# Notebook: a 94-residue minibinder against an FBD domain-containing protein

A tryptophan stands on a loop at one edge of this site, the only one there, and a single binder side chain can touch both it and a nearby phenylalanine. Beyond them the surface is mostly greasy: a short strand, the loops around it, and a helical stretch rich in leucine, alanine and phenylalanine. The target is an FBD domain-containing protein from Brassicaceae, and the sequence used may be only one domain of it.

Target sequence: MPNLRFLKVYKSKDDGNDLLHIPEETEFPRRLRLLHWKAYPRKSLPLRFYLENLVELKMRQSQLQKLWEGTKALTNLKKMDLSWSFNLKELPDFSNTTMLESLVLRGCKNLVEIHSSIGNLRRIEFLQMSFCVKLQVVPALFNLAPLAFVGM

Starting binder sequence: SALEGLGVKVKVERSGNEIIFIIEIKSREEAEEVNRKLDEIIREFKEEAKKLGIPIHLIIKAGNQLMIIDISYSKEMGASDIIIRRIRLSESSQ

Structure prediction before any mutation:
């Protein structure tokens, strides 16, 4: 388990059956590079969230209200998909996720804002905010540093 | 509209199934102005896409980068569909 690099959890049907046999003390493998968990049943990720090697996080239809408590460094994260996570109210500050390329928030209907630091990420290439009805501000994704090529 | 207040050239191409706005940014000052007005532009495009029932595409060219903002309205979802992409253009000898 500790050396697992890829974890995919899904339900074969949407019957509301949670993963009750997953203990509350379950730890994610520290070397995990890919975490896909459809219908994640908790309001936040575990307090012992040590996924610094994570490259891709997909938690569609989750019960998350926030991703984690406190400060986390996800410096290798490239892809995040939280689509249809109806209870998600906030996202973390992306200042430490400098490798982020793709953020998918389709149907995050309770999400209020996306921290403006996302616009400074040099590698960001895709942002989907479809059906985010409470989101009032759309962050600019063009990074002004690469665009500051005139007037030198 | 917010587009009319910009100090940059705006090209508009319309077909029966979509509207495309093209903005080319040639200076840092123009980039900052577009960035500053972007929220207002997107709000206006959301309302127009809803009103017309067709998608609106905003293409912003800046050096070798394109930002593509695709805006449509889903009657089924009662909400706007917004996708933003950034594409780096490769340069090749001609």
């Amino acid at each position: 388990m500790p050396n697992l690099r890829f974890l995919k959890v899904y339900k074969s049907k949407d019957d509301g059956n949670d993963l009750l046999h997953i203990p509350e003390e379950t730890e994610f493998p520290r070397r995990l590079r890919l975490l896909h968990w459809k219908a994640y049943p908790r309001k936040s990720l575990p307090l012992r969230f040590y996924l610094e090697n994570l490259v891709e996080l997909k938690m569609r239809q989750s019960q998350l209200q926030k991703l984690w408590e406190g400060t986390k460094a996800l410096t290798n994260l490239k892809k995040m998909d939280l689509s249809w996570s109806f209870n998600l109210k906030e996202l973390p500050d992306f200042s430490n996720t400098t490798m982020l390329e793709s953020l998918v928030l389709r149907g995050c209907k309770n999400l209020v804002e996306i921290h403006s630091s996302i616009g400074n990420l040099r590698r960001i290439e895709f942002l989907q905010m479809s059906f985010c009805v409470k989101l009032q501000v759309v962050p600019a994704l063009f990074n002004l540093a690469p665009l500051a090529f005139v007037g030198m | 509209s917010a587009l009319e207040g910009l100090g940059v050239k705006v090209k508009v191409e319309r077909s029966g199934n979509e509207i495309i706005f093209i903005i080319e940014i040639k200076s840092r000052e123009e980039a900052e102005e577009v960035n500053r007005k972007l929220d207002e532009i997107i709000r206006e495009f959301k309302e127009e896409a809803k009103k017309l029932g067709i998608p609106i595409h905003l293409i912003i060219k800046a050096g070798n980068q394109l930002m593509i903002i695709d805006i449509s309205y889903s009657k089924e979802m009662g909400a706007s569909d917004i996708i933003i992409r950034r594409i780096r253009l490769s340069e090749s000898s001609q």

Nothing here is measured: the structures, and every effect on binding, come from a structure prediction model and its scoring of the interface.

The tryptophan is the target's W84 and the phenylalanine its F131. In the starting design, the binder's strand 5 (residues 79 to 86) pairs with the target from E125 to F131, while helix 2 and strand 4 face the target's F142 and L144. The starting design is the first parent. A variant replaces the parent only when it is predicted to be better.

## A62->E, I82->D, I84->V

A62, on strand 3, only grazes the target's L147. I82 and I84 sit on strand 5. I82 pairs backbone to backbone with M129 and rests its side chain there; I84 pairs with L127 and covers both L127 and M129.

Relative to the parent, this variant is predicted to bind far worse, so the parent stays. The model finds no dependable placement for the binder, so there are no new contacts to read. A likely contributor is I82->D, which puts a negative charge where a greasy side chain met M129, but the three mutations are not separated.

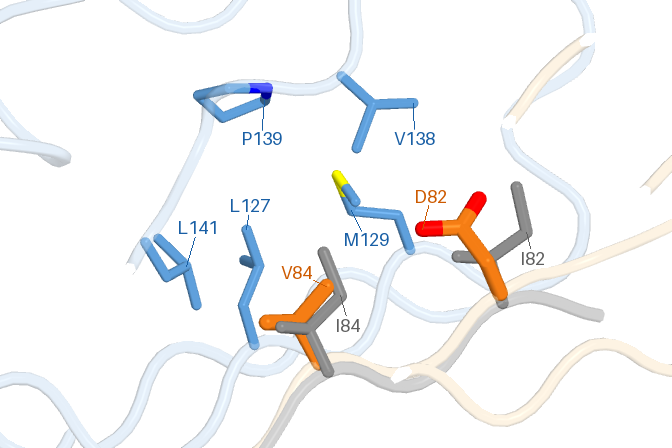
Close-up of I82->D and I84->V laid onto the parent's pose, with old side chains in gray, new ones in orange and the target's L127, M129, V138, P139 and L141 in blue. Only one of the repeated predictions is pictured each time, with dashes for its possible hydrogen bonds; some don't hold up in repeat predictions, and the text doesn't count them.

## R28->L, S74->I, D81->Q

R28, on helix 2, has no steady contact. S74, on strand 4, lies against F131. D81, on strand 5, hydrogen-bonds to S130 and packs on both S130 and F131.

Predicted affinity for this variant stays about the same, and the parent is kept. L28 brushes F149, I74 still covers F131, and Q81 keeps its packing on S130 and F131 but loses the hydrogen bond. I84 also lets go of M129. Perhaps the extra greasy surface offsets the lost polar contact.

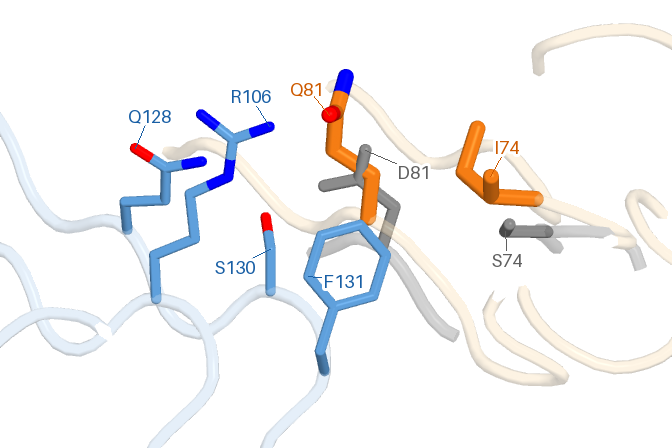
Close-up of D81->Q and S74->I, with the target's R106, Q128, S130 and F131.

## K26->L, S27->M, I84->K

K26 and S27 are loop residues; K26 grazes F149 and S27 touches nothing steadily. I84 is again the strand 5 residue paired with L127 and packed against L127 and M129.

In this variant, the interaction with the target is predicted to be severely weakened. The parent stays. Once more no trustworthy pose emerges, so the contacts of the new residues are unknown. I84->K is a plausible culprit, since it brings a positive charge to a greasy patch, though it is not tested alone.

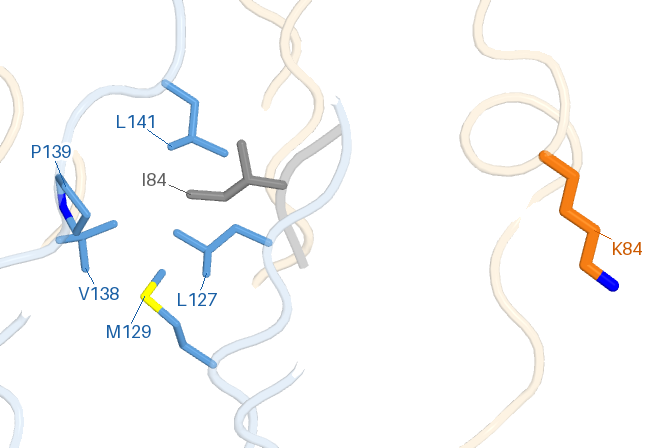
Close-up of I84->K laid onto the parent's pose, with the target's L127, M129, V138, P139 and L141.

## M77->E, S80->T

M77, on the loop before strand 5, spans W84 and F131. S80, at the start of the strand, pairs backbone to backbone with F131.

Relative to the parent, the M77->E, S80->T variant is predicted to bind worse, and it is not carried forward. T80 keeps the backbone pairing. E77 still reaches F131 but loses W84, while D39 on helix 2 gains V137. One possible reason is charge: E77 and the binder's own D81 are now two acids against the same phenylalanine.

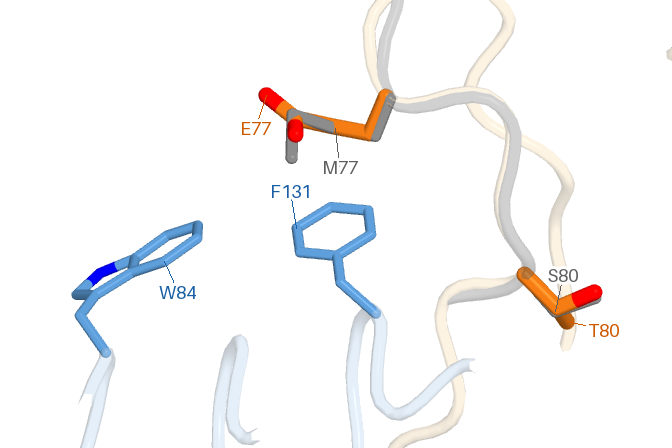
Close-up of M77->E and S80->T, with the target's W84 and F131.

## K26->F, R28->N

Both positions lie near the target's F149. K26 only skims it, and R28 has no lasting contact.

Predicted affinity for this variant stays about the same; the parent remains. F26 skims F149 just as lysine did, so the added aromatic ring finds little to do. N28 now rests on F149, but R86, on strand 5, loses its side-chain hydrogen bond to the backbone of I124. The small gain and small loss may cancel.

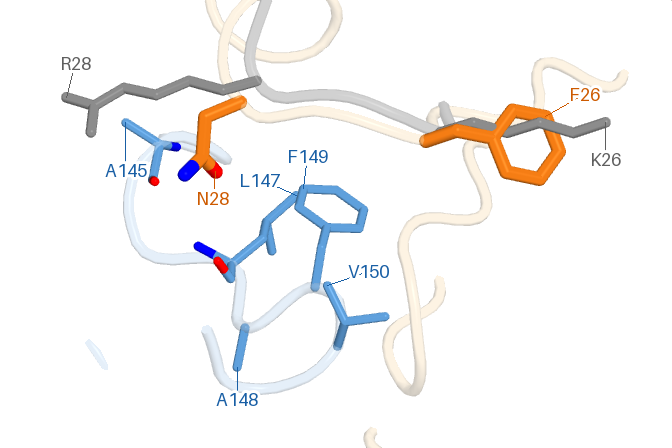
Close-up of R28->N and K26->F, with the target's A145, L147, A148, F149 and V150.

## S74->E, I82->L

S74 lies against F131. I82 holds M129 through both backbone pairing and side-chain packing. The leucine is as greasy as the isoleucine it replaces, but its branch sits further out.

In the S74->E, I82->L variant, the interaction with the target is predicted to be about preserved, and the parent does not change. L82 keeps its hold on M129, and its backbone adds a hydrogen bond to S130. E74 still touches F131. Elsewhere R86 gains F142 but loses the backbone of I124, and I84 loses M129. Gains and losses look roughly balanced.

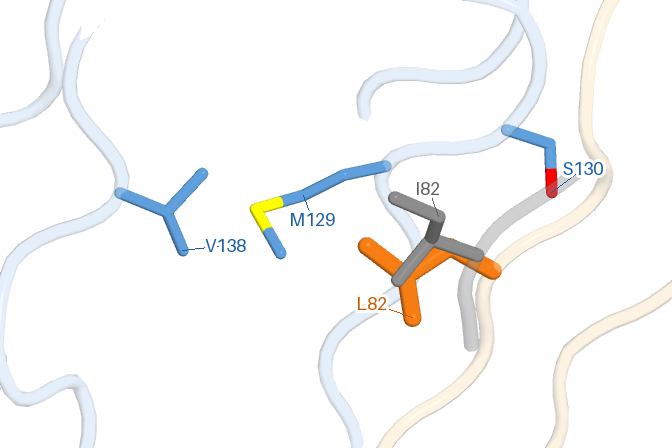
Close-up of I82->L, with the target's M129, S130 and V138.

## R28->F, M67->F, A79->M

M67, on strand 4, covers F142, and the small A79, on strand 5, sits against F131. R28 has no steady contact.

Relative to the parent, this variant is predicted to bind far worse, and the parent stays. The modelled complex does not settle, leaving no new contacts to compare. A79->M may crowd the surface by putting a long side chain where a small one sat, but any of the three could be responsible.

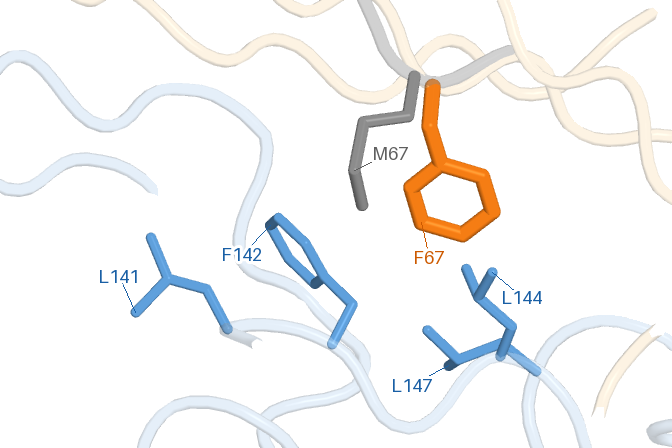
Close-up of M67->F, with the target's L141, F142, L144 and L147.

## N35->G, I82->L

N35, on helix 2, just brushes F142 and L144. I82 is again the strand residue on M129, here receiving the same leucine alongside a different partner mutation.

Predicted affinity for the N35->G, I82->L variant goes up, and this variant becomes the parent. L82 pairs backbone to backbone with both M129 and S130, and its backbone makes a further hydrogen bond to S130. G35 brushes the same two residues as before, while L38, also on helix 2, gains F142. The costs are D39's hydrogen bond to the backbone of V138 and I84's packing on M129. The firmer hold on S130 may help, but credit belongs to the pair: leucine at 82 made no clear difference beside S74->E.

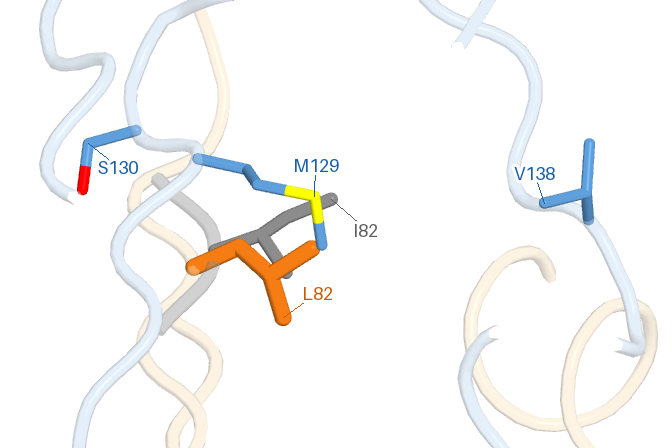
Close-up of I82->L, with the target's M129, S130 and V138.

## A31->L, E32->R, R88->K

In the new parent, A31 on helix 2 packs against L144 and A145, its neighbor E32 skims A145, and R88 at the far end of strand 5 touches nothing.

In this variant, the interaction with the target is predicted to be weakened, so the parent stays. L31 keeps A145 but loses L144, R32 loses its light touch, and K88 remains idle. R86 also gives up L147. Leucine may simply be too large where alanine fits, though the charge reversal at 32 cannot be excluded.

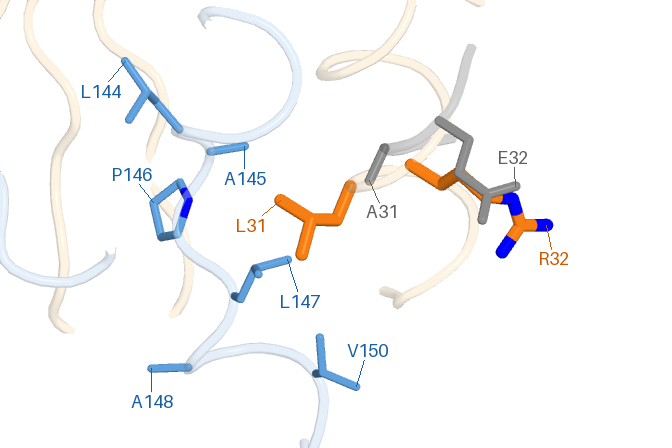
Close-up of A31->L and E32->R, with the target's L144, A145, P146, L147, A148 and V150.

## G35->S, A62->I, R85->H

G35 brushes F142 and L144. A62 now rests on A148, and R85, on strand 5, lies across F126.

Relative to the parent, the G35->S, A62->I, R85->H variant is predicted to bind worse; it is set aside. Yet S35 gains side-chain hydrogen bonds to the backbone of F142 and L144, I62 covers L144, L147 and A148, and H85 stays on F126. The only loss is R86's contact with L147. The contacts do not explain this result, a reminder that more contacts need not mean a better predicted interface.

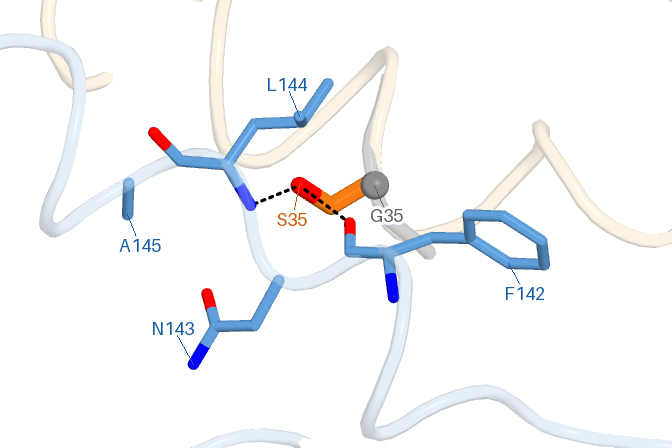
Close-up of G35->S, with the target's F142, N143, L144 and A145.

## A62->Q, I84->T

A62 rests on A148. I84 pairs with the backbone of L127 and packs its side chain on L127 and F142.

Predicted affinity for this variant goes down sharply, and the parent stays. T84 keeps the backbone pairing, but its side chain trades L127 and F142 for L141. Q62 shifts to F142, A31 loses A145, and R86 loses L147. Threonine is smaller and more polar than isoleucine, so it probably covers this greasy patch less well; A62->Q may add to the harm.

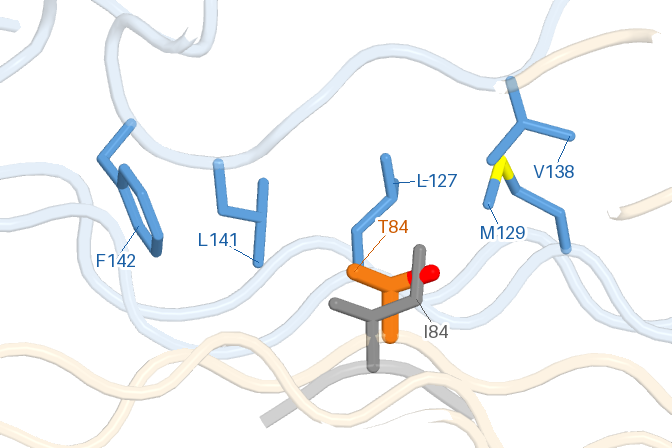
Close-up of I84->T, with the target's L127, M129, V138, L141 and F142.

## M77->Q, D81->T, R88->K

M77 spans W84 and F131. D81 hydrogen-bonds to S130 and packs on F131. R88 is free of the target.

In this variant, the interaction with the target is predicted to be strengthened, and it becomes the new parent. Q77 keeps only F131. T81 gives up the hydrogen bond but packs on both S130 and F131, and K88 still touches nothing. Removing a negative charge beside the phenylalanine may be the benefit, although the mutations arrive together.

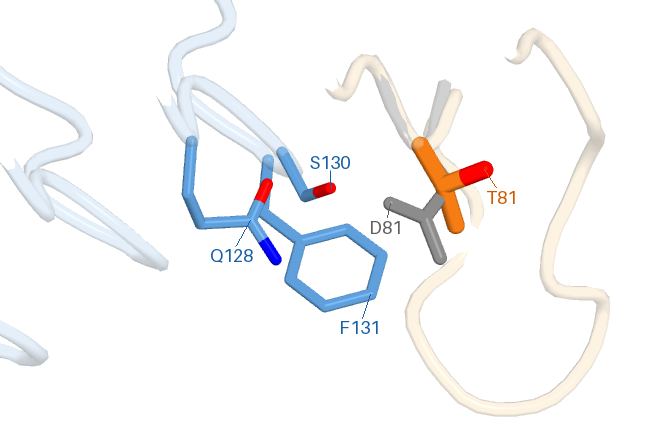
Close-up of D81->T, with the target's Q128, S130 and F131.

## E32->R, T81->D

T81 packs on S130 and F131, and this variant returns it to the original aspartate. E32 skims A145.

Relative to the parent, the E32->R, T81->D variant is predicted to bind worse, and the parent stays. D81 recovers its hydrogen bond to S130 and keeps F131, but loses its packing on S130. R32 has no steady contact. The regained hydrogen bond evidently does not rescue the pair, perhaps because the charge returns with it.

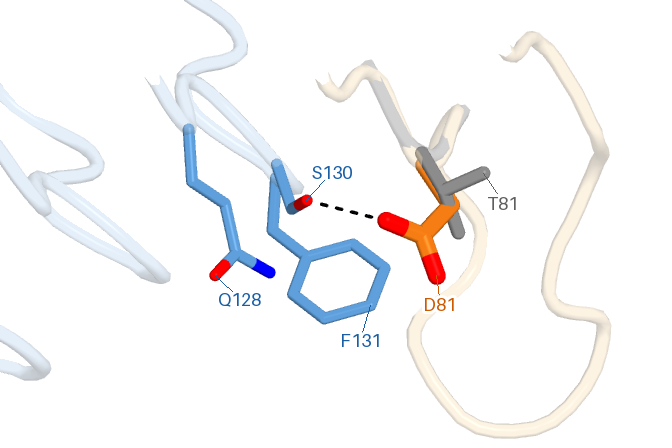
Close-up of T81->D, with the target's Q128, S130 and F131.

## R43->E, Q77->E, T81->D

R43, on helix 2, is away from the target. Q77 lies on F131, and T81 on S130 and F131.

Predicted affinity for this variant goes down by a large margin; the parent is kept. E43 still makes no contact, E77 stays on F131, and D81 regains S130's hydrogen bond. Little contact is lost, so charge is the likelier issue: E77 and D81 again set two acids against F131, and R43->E adds another negative charge to the binder.

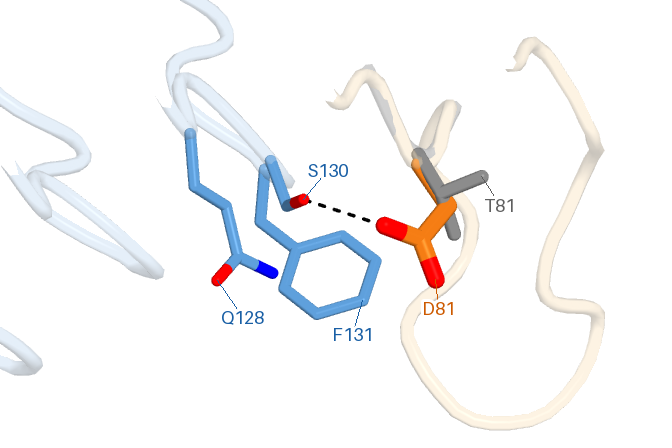
Close-up of T81->D, with the target's Q128, S130 and F131.

## G35->P, I84->M, R85->E

G35 grazes F142 from helix 2. I84 pairs with L127 and covers L127 and F142, while R85 lies on F126.

In this variant, the interaction with the target is predicted to be severely weakened, and the parent stays. No reliable pose is left to inspect. Proline commonly disrupts helices, so G35->P is a reasonable suspect, but the charge reversal at 85 and the new side chain at 84 cannot be excluded.

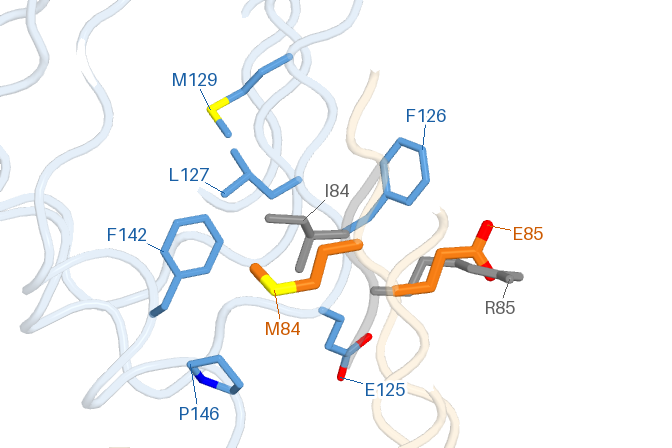
Close-up of I84->M and R85->E, with the target's E125, F126, L127, M129, F142 and P146.

## A31->S, D39->S, L82->R

A31 rests on A145 and D39 on V137, both from helix 2. L82 pairs with M129 and S130 and packs on M129.

Relative to the parent, this variant is predicted to bind far worse and is dropped. The model cannot place the binder with any assurance. L82->R likely matters, since it swaps a greasy side chain for a charged one on M129, though the two serines may also play a part.

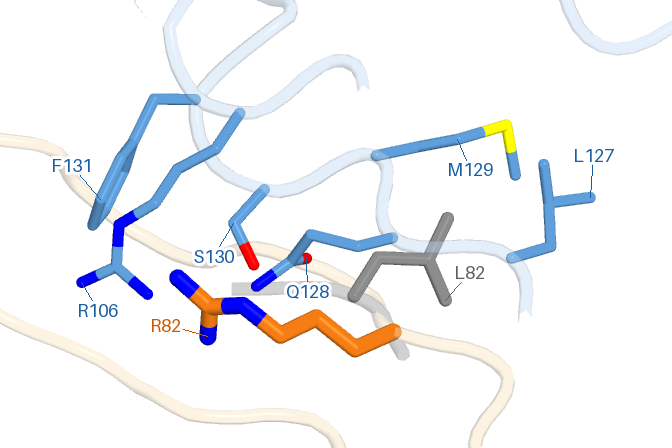
Close-up of L82->R laid onto the parent's pose, with the target's R106, L127, Q128, M129, S130 and F131.

## I41->V, Q77->E, S80->P

I41, on helix 2, has no steady contact. Q77 touches F131, and S80 pairs through its backbone with the same residue. T81 stays in place.

Predicted affinity for the I41->V, Q77->E, S80->P variant goes up, and it becomes the parent. E77 reaches both W84 and F131, and P80 keeps the backbone pairing. R28 gains A145, A62 gains F149, and Q65, on strand 4, gains A148. Glutamate may be acceptable here because position 81 is now uncharged; how much S80->P or I41->V contributes is unknown.

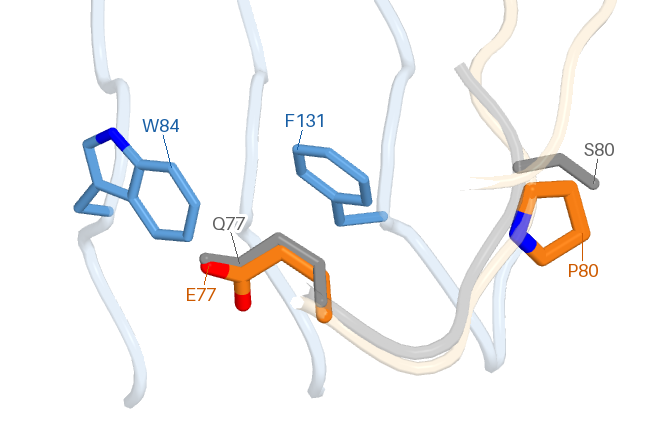
Close-up of Q77->E and S80->P, with the target's W84 and F131.

## I69->L, E77->R, L82->Y

I69, on strand 4, covers F142. E77 spans W84 and F131, and L82 holds M129 and S130.

In this variant, the interaction with the target is predicted to be greatly weakened, so the parent stands. L69 loses F142. R77 keeps both aromatic neighbors. Y82 stays on M129 and adds V138; it loses the paired backbone bonding with S130 but keeps a single backbone hydrogen bond there. A31 and V34 gain L144, while I25 loses F149 and R28 loses both A145 and its hydrogen bond to the backbone of F149. Tyrosine's bulk may disturb the strand, but the mutations are not separated.

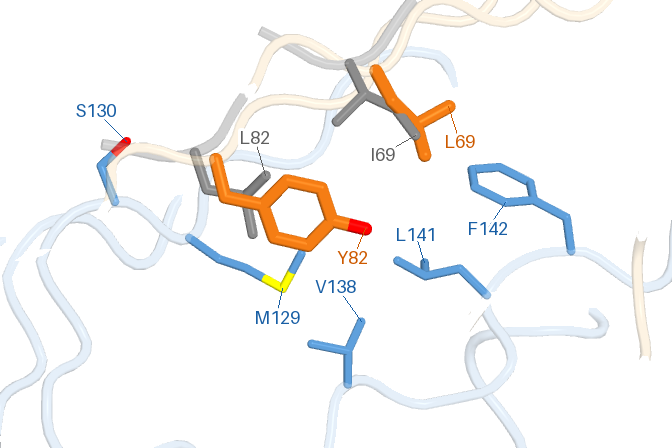
Close-up of L82->Y and I69->L, with the target's M129, S130, V138, L141 and F142.

## The final design

The best design is the I41->V, Q77->E, S80->P variant. It differs from the start by N35->G, I41->V, M77->E, S80->P, D81->T, I82->L and R88->K, and is predicted to bind far better than the start.

Final binder sequence: SALEGLGVKVKVERSGNEIIFIIEIKSREEAEEVGRKLDEVIREFKEEAKKLGIPIHLIIKAGNQLMIIDISYSKEEGAPTLIIRRIKLSESSQ

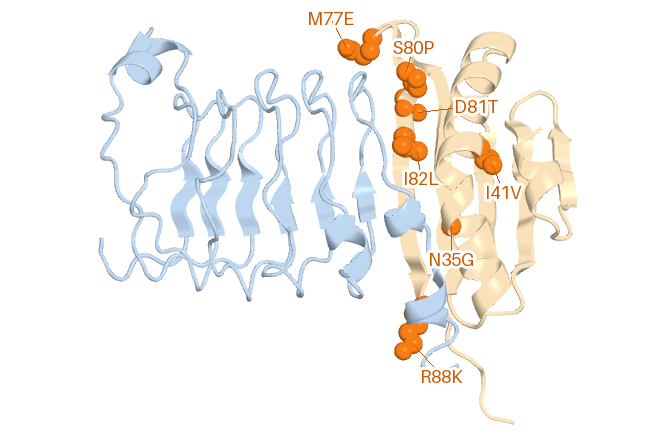
The whole final complex, with the target in pale blue, the binder in pale orange and the side chains that differ from the start as orange spheres.

## What this target wants from a binder

The predictions favor a binder strand laid along the target from E125 to F131. Positions 80, 82, 84 and 86 carry the backbone pairing. Among them, position 82 wants a greasy, medium-sized side chain: isoleucine and leucine both serve, while aspartate, arginine and tyrosine appear only in variants with large predicted losses. Position 84 keeps isoleucine. Every replacement tried there comes with a large predicted loss, always in company; lysine and threonine are the easiest to fault, valine and methionine less so.

Around F131, position 81 favors a small uncharged residue such as threonine. Going back to aspartate restores a hydrogen bond, yet both variants that do so are predicted to be weaker. Glutamate at 77 suits W84 and F131 in the final design, but it appears in poorer predicted variants whenever 81 is also acidic. Avoiding paired acids here is the sensible reading, not a proven rule.

Facing F142 and L144, the binder wants greasy side chains: L38, I42, M67 and I69. Small residues are favored at 31 and 62, where no replacement tried belongs to an improved variant. Glycine at 35 arrives with a predicted gain, while serine and proline there accompany losses.

At the edges, arginines do useful work. R86 hydrogen-bonds to the backbone of L121 and I124, and R28 to that of A145 and F149. R28 tolerates some changes in the early variants, whereas R86 is never tested. R85 covers F126, and its histidine and glutamate versions both sit in weaker predicted variants. Since most mutations travel in groups, single changes at 35, 77, 80 and 81 would teach the most next.